# Minibinder variants against EEF1A lysine methyltransferase 3-like

The target is EEF1A lysine methyltransferase 3-like, from Elasmobranchii.

Target sequence (possibly a single domain): MESLTATMYHKYSSSKTPEIENLNSNPSIRRSNFEFCGFHLRIARFMGAEMGVSSYVWESGIVLCRYFEKENLNFTGKKLLELGSGTGIVGILATLLGGTVTMTDQPEIMKQINNNISINIPFACRHRLNTCALNWGEDHTHFATDYDIILGSDIVYSSSSYPALLDTLRYFCNQRTTIYLASELRSGNGSLPFHEMILPTHFNCQIVDRLDTKYIAVYKLTSKK

Starting minibinder: MTREEEAEQEREDLRAALEALRELVEAMEDEEIDPGEFERLQARYLELKQLYFRQKAEFEARR

Modelled complex:
Amino acid sequence: MESLTATMYHKYSSSKTPEIENLNSNPSIRRSNFEFCGFHLRIARFMGAEMGVSSYVWESGIVLCRYFEKENLNFTGKKLLELGSGTGIVGILATLLGGTVTMTDQPEIMKQINNNISINIPFACRHRLNTCALNWGEDHTHFATDYDIILGSDIVYSSSSYPALLDTLRYFCNQRTTIYLASELRSGNGSLPFHEMILPTHFNCQIVDRLDTKYIAVYKLTSKK
Amino acid sequence: MTREEEAEQEREDLRAALEALRELVEAMEDEEIDPGEFERLQARYLELKQLYFRQKAEFEARR
């Protein structure tokens, strides 16, 4: 029986991924180009009320990608879980940096994530990446707990979700685990006290990067034991 | 070599390494690349990137 990878590779090799020219002809989609670690990323954001904030709040993901670049991170041999992937840009870059990545969000966001994966990840690399729905505080316990790295960008913005998010982070964090959170710190949504008061009671917390003009910080969390 | 000539040679070596990294990324971005070749290029890319980052840091520390 042919392997799934070999079958899919032959199909992909005989037909090129369509050129994404004129994507801006659909006013419901916004497109941006980035370069991180030498990789050119073309990111589409699906605009609409059904997308919630996932397509509008993403600047902290950009800051996290720059942090990976500045620190020369190499994810070879690492299992990563991304919470609230949104556009997928952070998980996509982590995959290109050698990681094996599970990208999660709400089900309605998956079309956007999968579209960006298809644009930016060669088919040969797709075996290192999968997508899955995950509802914080509810079905997170169905996931393995052997991830080396947990990623979250722009996921701390609604105080009603903070208890479930904390439960989820605590569930996944073991003694080998590093959590990177990139967040815009705002007074009106409780994100600042969440990062500075709540998280430190449960994790060792360190700010490892900042973009002060946008009030964005990258936090590195590790287990207290 | 003079100190100025040595510093210029080091800068050129860093430029050449950065260009090699760019070429590896371009090869990895080939839509028709097979899985084995992608894995090999990615390993080379990550190895060279580590060496470049170290060399650059050492060059900058001497200033």

All structures and binding changes here are computed, and none is confirmed by measurement.

## 1. Asp34Asn

The Asp34Asn variant's predicted affinity is about unchanged. This binder loop residue only grazes target Ala124 in either form, so its charge seems to matter little. The starting sequence remains the working design.

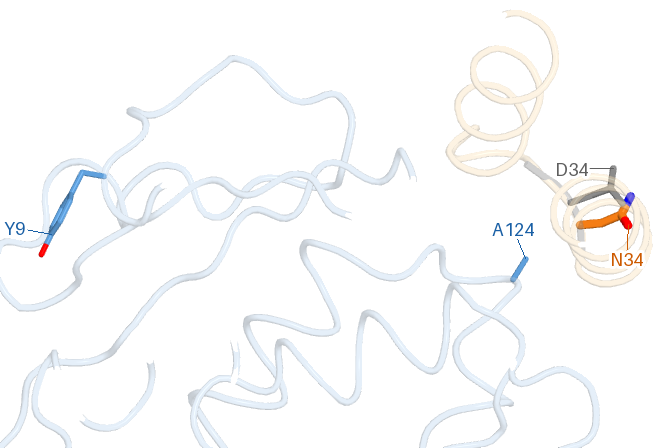
Asp34Asn near target Tyr9 and Ala124, with the old side chain gray, the new one orange and target residues blue. The close-ups each come from a single predicted structure, whose polar contacts are dashed; the text follows the consensus of the predictions, so the two can differ.

## 2. Glu31Arg and Phe53Gln

In silico, Glu31Arg with Phe53Gln looks like a downgrade. Binder Glu31, in the loop, has no stable contact, while Phe53 on helix 2 rests against target Asn72. The variant has no reliable docking position. Either the charge reversal or the loss of the ring could be responsible, and both edits are dropped.

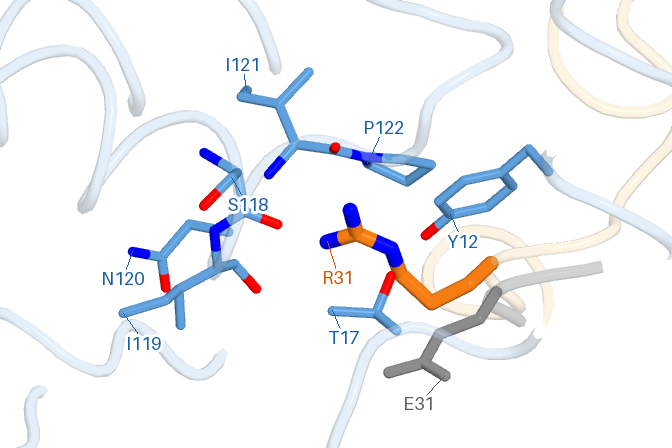
Glu31Arg overlaid on the earlier pose, near target Tyr12, Thr17 and Ser118 to Pro122.

## 3. Glu39Met and Gln42Ile

Glu39Met with Gln42Ile makes the predicted interaction much weaker. On binder helix 2, Glu39 hydrogen-bonds to target His127 and forms a salt bridge with Arg128. Binder Gln42 hydrogen-bonds to that arginine and to the backbone of target Thr95 and Leu96. Hydrophobic side chains cannot replace these bonds, which may be why no convincing complex emerges. Neither edit is kept.

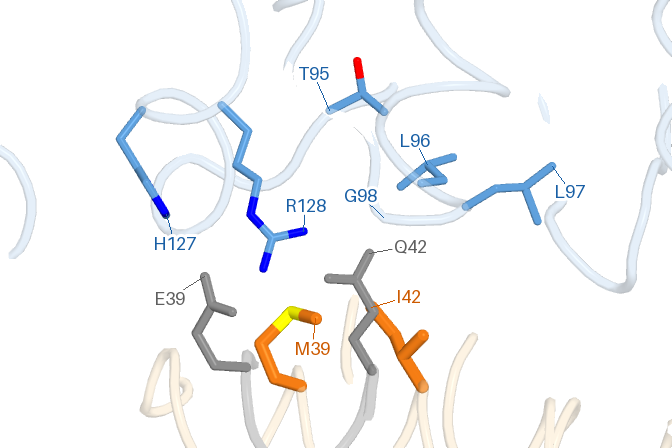
Gln42Ile and Glu39Met overlaid on the earlier pose, near target Thr95 to Gly98, His127 and Arg128.

## 4. Tyr45Glu

Tyr45Glu is predicted to fall far short of the working design. The tyrosine, on binder helix 2, lies against target Phe39 and hydrogen-bonds to the backbone of Cys37. Glutamate removes the ring and brings charge to a hydrophobic patch, a likely reason that the variant cannot be placed reliably. Tyr45 stays.

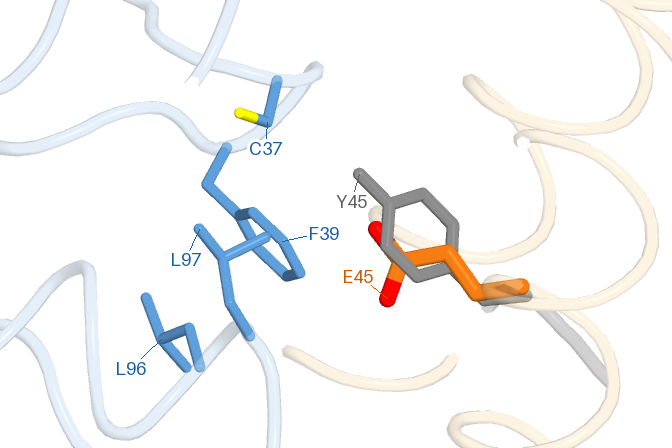
Tyr45Glu overlaid on the earlier pose, near target Cys37, Phe39, Leu96 and Leu97.

## 5. Glu29Gln

With Glu29Gln, predicted binding improves greatly. On binder helix 1, Glu29 hydrogen-bonds to the backbone of target His40, whereas glutamine only brushes Phe39, His40 and Pro122. Binder Lys49 also loses its bond to the backbone of target Leu73. These contacts do not explain the gain, though a neutral side chain may be easier to accommodate beside nonpolar residues. This variant becomes the working design.

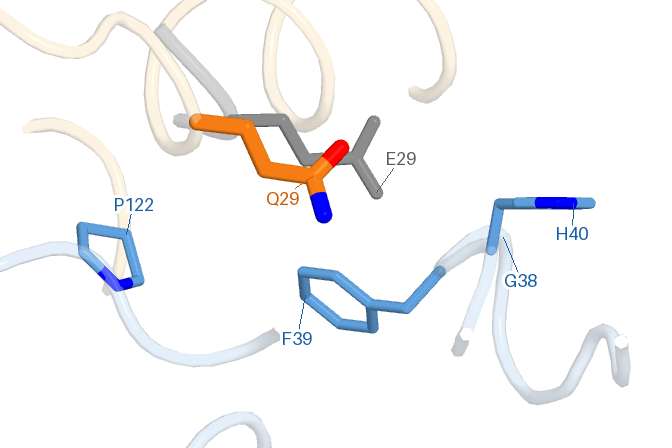
Glu29Gln with target Gly38, Phe39, His40 and Pro122.

## 6. Phe38Asp

If Phe38Asp goes in, the working design is expected to be much the better binder. Phe38, on binder helix 2, covers target Pro122 and Cys125. Aspartate instead hydrogen-bonds to target His127 and pairs with Arg128, while binder Glu39 and Gln42 lose their bonds to that arginine. New contacts appear elsewhere, but they apparently cannot make up for lost hydrophobic packing and a disturbed polar network. Phe38 stays.

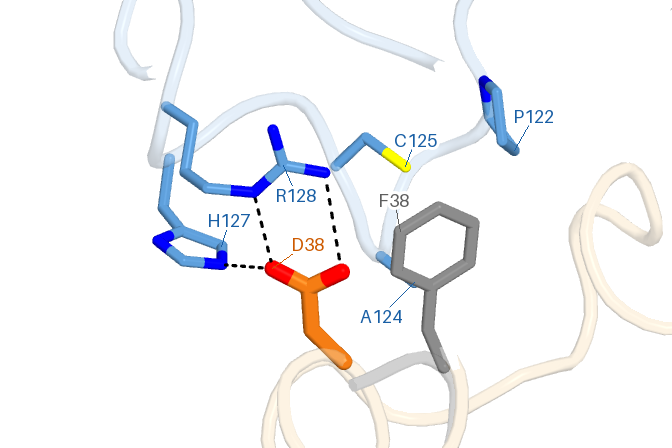
Phe38Asp with target Pro122, Ala124, Cys125, His127 and Arg128.

## 7. Glu39Arg

The Glu39Arg variant's predicted affinity drops sharply. The edit replaces the binder's salt bridge to target Arg128 with a like charge. Repulsion plausibly explains why no dependable pose is found, and the edit is discarded.

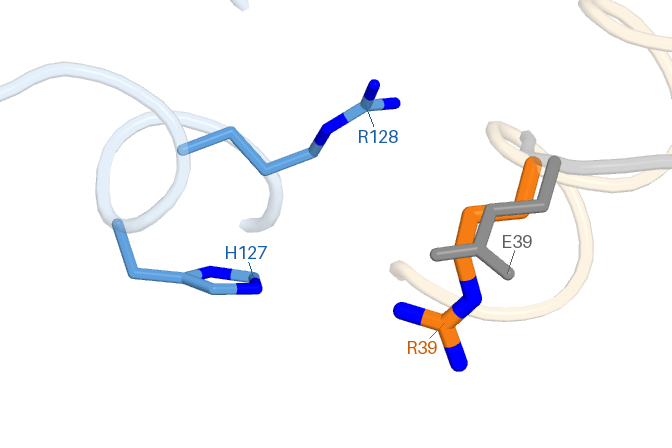
Glu39Arg with target His127 and Arg128.

## 8. Ile33Tyr

Computationally, Ile33Tyr looks like an upgrade. In the binder loop, isoleucine skims target Pro122 and Ala124, and tyrosine skims only Ala124, but the whole binder shifts. On helix 1, Leu14, Leu24 and Met28 gain packing against target Leu4, Phe39 and Pro122, respectively. Binder Val25 leaves target Gly38 and Phe39, and the salt bridge to Arg128 is lost. The benefit seems indirect, arising from how the helix sits. Tyr33 joins the working design.

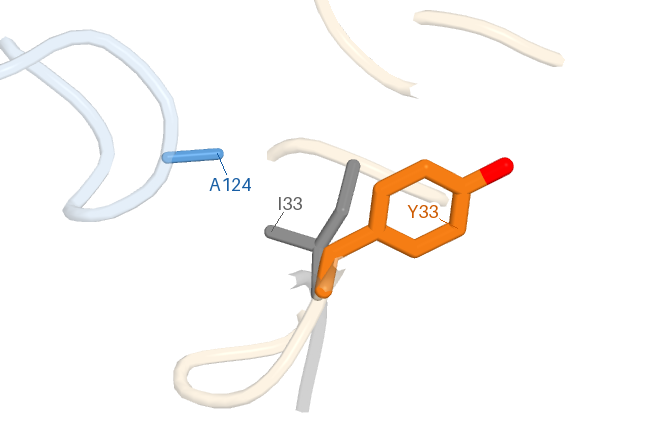
Ile33Tyr near target Ala124, with the old binder overlaid on the new pose.

## 9. Glu39Asp

Relative to the working design, Glu39Asp weakens the modelled interaction. Binder Glu39 now has no stable partner, and the shorter aspartate recovers the bonds to target His127 and Arg128. However, the pose moves. Despite some new packing, binder Leu24 leaves target Phe39, binder Pro35 leaves target Ala124, and binder Gln42 loses its bond to target Thr95. These losses may outweigh the salt bridge, and the edit is not adopted.

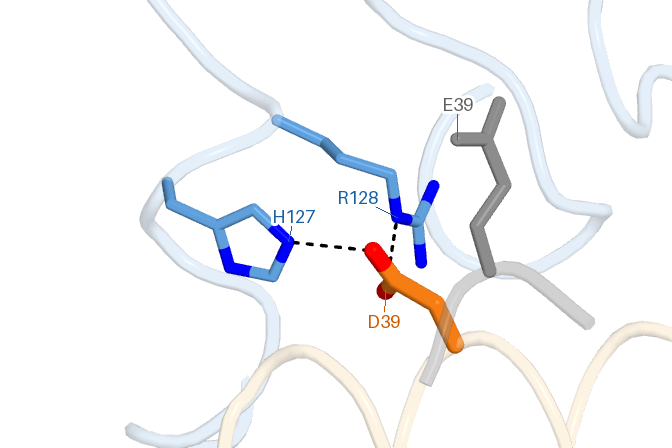
Glu39Asp with target His127 and Arg128.

## 10. Leu18Arg

Leu18Arg underperforms the working design in predicted binding. Leu18, on binder helix 1, sits against target Leu4, while arginine finds no lasting partner. The binder shifts, restoring its Val25 contacts but losing the helix 1 packing gained with Tyr33. A hydrophobic side chain here probably helps hold that arrangement, so Leu18 stays.

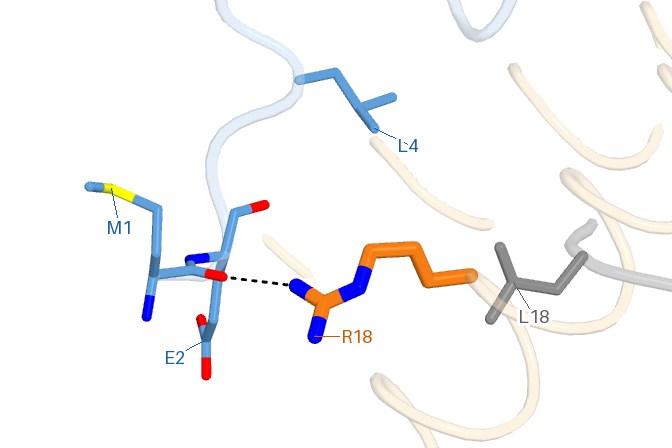
Leu18Arg with target Met1, Glu2 and Leu4.

## 11. Val25His

Predicted binding is much worse with Val25His. Val25, on binder helix 1, makes no persistent contact in the working design, and the histidine variant has no trustworthy pose. The contacts offer no explanation, and the edit is set aside.

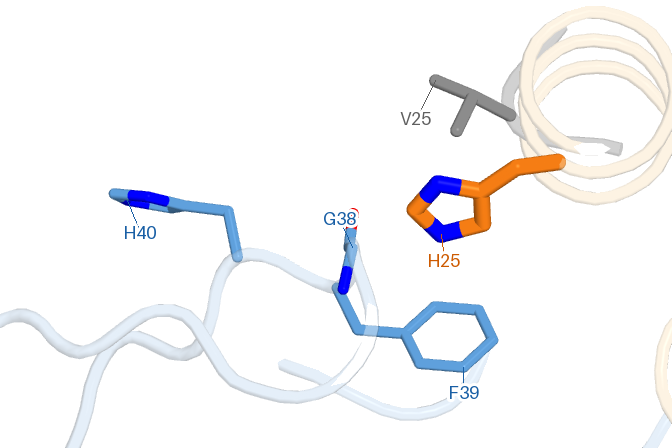
Val25His overlaid on the earlier pose, near target Gly38, Phe39 and His40.

## 12. Gln42Trp

With Gln42Trp in place, the variant is expected to trail the working design. Tryptophan keeps the binder's hydrogen bond to target Leu96 and packs against Met8, Phe39, Leu96, Pro122 and Cys125, but gives up the bonds to Thr95 and Arg128. The pose shifts, pulling binder Leu24 and Met28 off target Phe39. The bulky ring seems to gain its packing at the expense of its neighbours' contacts. Gln42 stays.

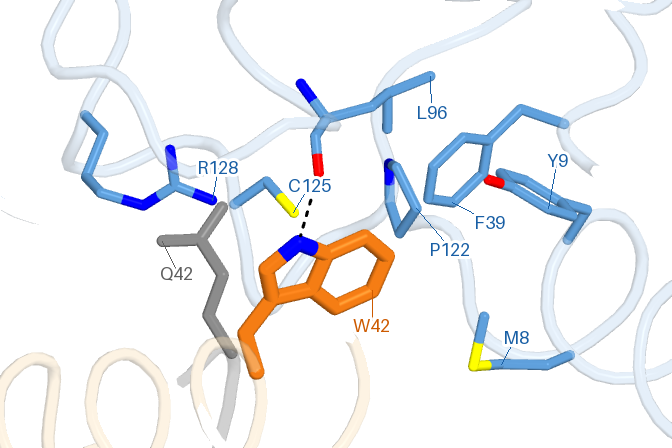
Gln42Trp with target Met8, Tyr9, Phe39, Leu96, Pro122, Cys125 and Arg128.

## 13. Val25His and Glu39Asp

The variant combining Val25His and Glu39Asp has increased predicted affinity, although each edit alone lowers it. Both replace binder residues that have no stable contact. His25 hydrogen-bonds to the backbone of target Gly38, and Asp39 bonds to target His127 and Arg128. Binder Gln42 trades its bond to target Thr95 for packing on Leu96.

This time binder Leu24 stays on target Phe39. One reading is that the two edits, one on each helix, support a pose that neither holds alone. The pair enters the working design.

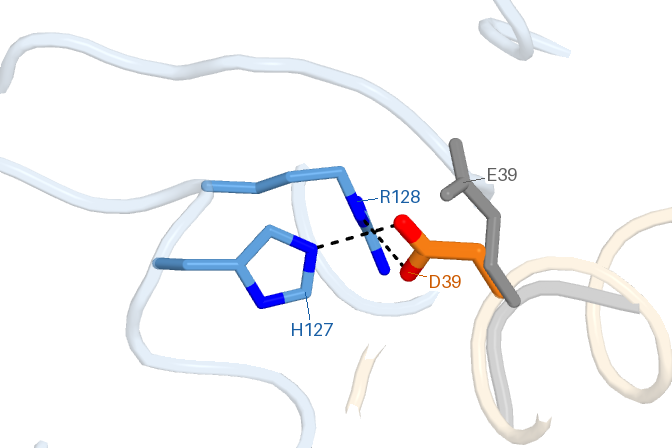
Glu39Asp in the double variant, with target His127 and Arg128.

## 14. Asp39Trp and Gln50Thr

In the model, Asp39Trp with Gln50Thr is a major downgrade. Tryptophan removes the binder acid that engages target His127 and Arg128. Further along helix 2, threonine may be too short to replace the hydrogen bonds and packing of binder Gln50 with target Asn72 and Asn74. No credible pose results, and the edits' effects cannot be separated. Both are dropped.

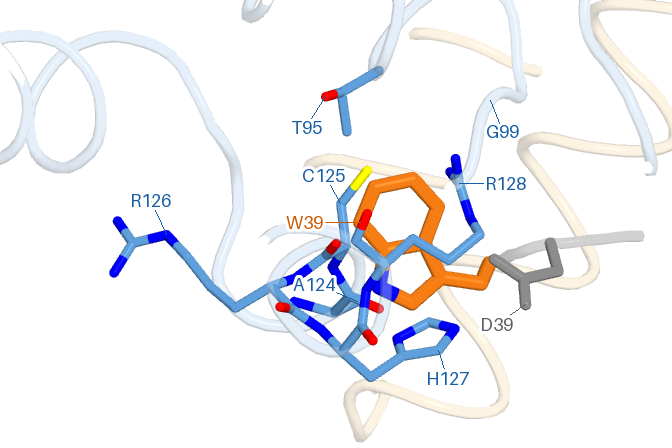
Asp39Trp overlaid on the earlier pose, near target Thr95, Gly99 and Ala124 to Arg128.

## 15. Phe38Ile

Phe38Ile makes the predicted interaction weaker. Binder Phe38 spans target Pro122, Ala124 and Cys125, while isoleucine reaches only the last two. Binder Pro35 also loses target Ala124, though binder Gln42 regains its bond to target Thr95. Hydrophobicity alone appears insufficient without the ring's reach, so Phe38 stays.

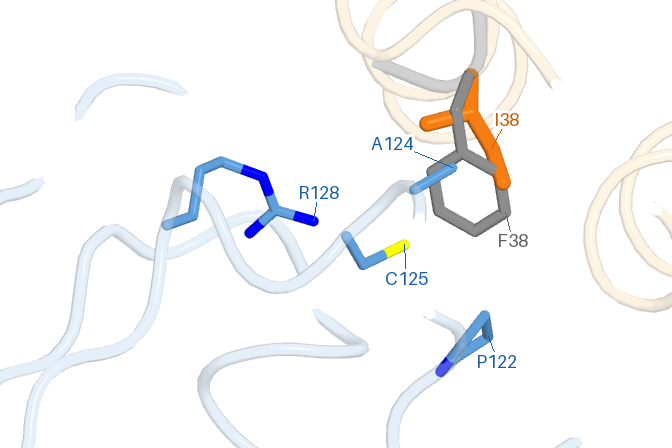
Phe38Ile with target Pro122, Ala124, Cys125 and Arg128.

## 16. Glu31Phe

Glu31Phe ranks far below the working design in computed binding. In the binder loop, Glu31 now lies against target Phe123, whereas phenylalanine merely grazes Ala124. The binder moves and makes new loop contacts, but its Leu24 and Met28 leave target Phe39, and its His25 loses target Gly38. Dislodging helix 1 is the likely cost. Glu31 stays.

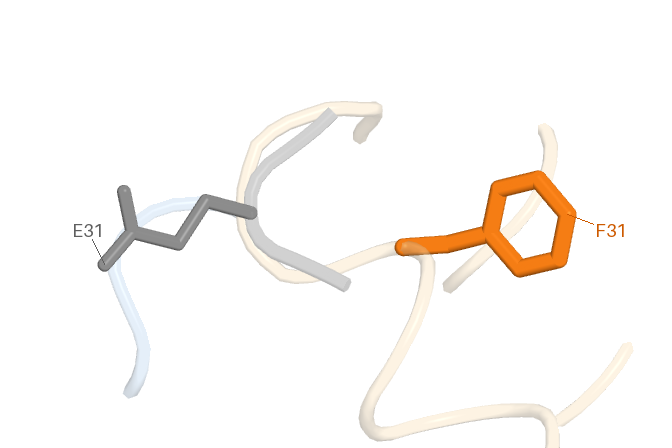
Glu31Phe, with the old binder overlaid on the new pose and no target residue close enough to draw.

## 17. Leu46Ala

Predicted binding worsens greatly with Leu46Ala. Leu46, on binder helix 2, fits against target Asn74 and Leu97. Alanine probably leaves a gap there, and the variant finds no reliable position. Leu46 stays.

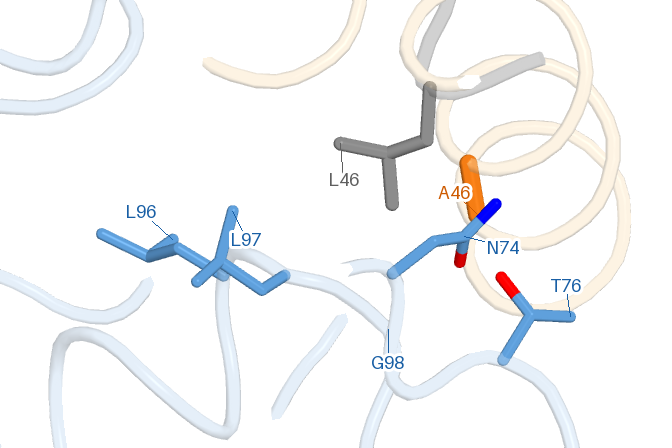
Leu46Ala overlaid on the earlier pose, near target Asn74, Thr76 and Leu96 to Gly98.

## The final design

The best design is variant 13, carrying Val25His, Glu29Gln, Ile33Tyr and Glu39Asp. It has a confidently modelled interface and is predicted to bind far better than the start.

Final sequence: MTREEEAEQEREDLRAALEALRELHEAMQDEEYDPGEFDRLQARYLELKQLYFRQKAEFEARR

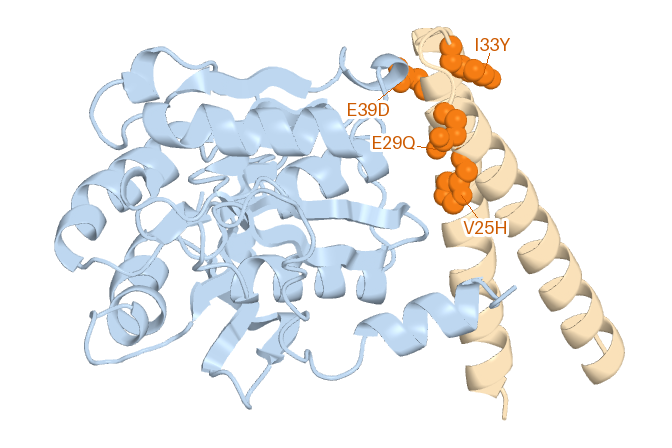
The final complex, with the target pale blue, the binder pale orange and side chains that differ from the start as orange spheres.

## What this target wants

On binder helix 2, the predictions favor large hydrophobic side chains: Phe38 over target Pro122, Ala124 and Cys125, Tyr45 on target Phe39, and Leu46 against target Leu97. Polar residues complete this face, with binder Gln42 bonding to target Leu96 and Arg128, and binder Lys49 and Gln50 to target Asn72. Target His127 and Arg128 suit an acid at binder position 39, with aspartate preferred only alongside His25.

On helix 1, they favor binder Leu14 and Leu18 against target Leu4, binder Leu24 and Met28 against target Phe39, and neutral glutamine at position 29. In the loop, Tyr33 appears to help indirectly, and position 34 accepts aspartate or asparagine.

The predictions disfavor the charged replacements tried at binder positions 18, 38 and 45, a positive charge at 39, smaller side chains at 38 and 46, and bulky rings at 31 and 42. They also count against gaining a local contact at the price of pulling helix 1 off target Phe39.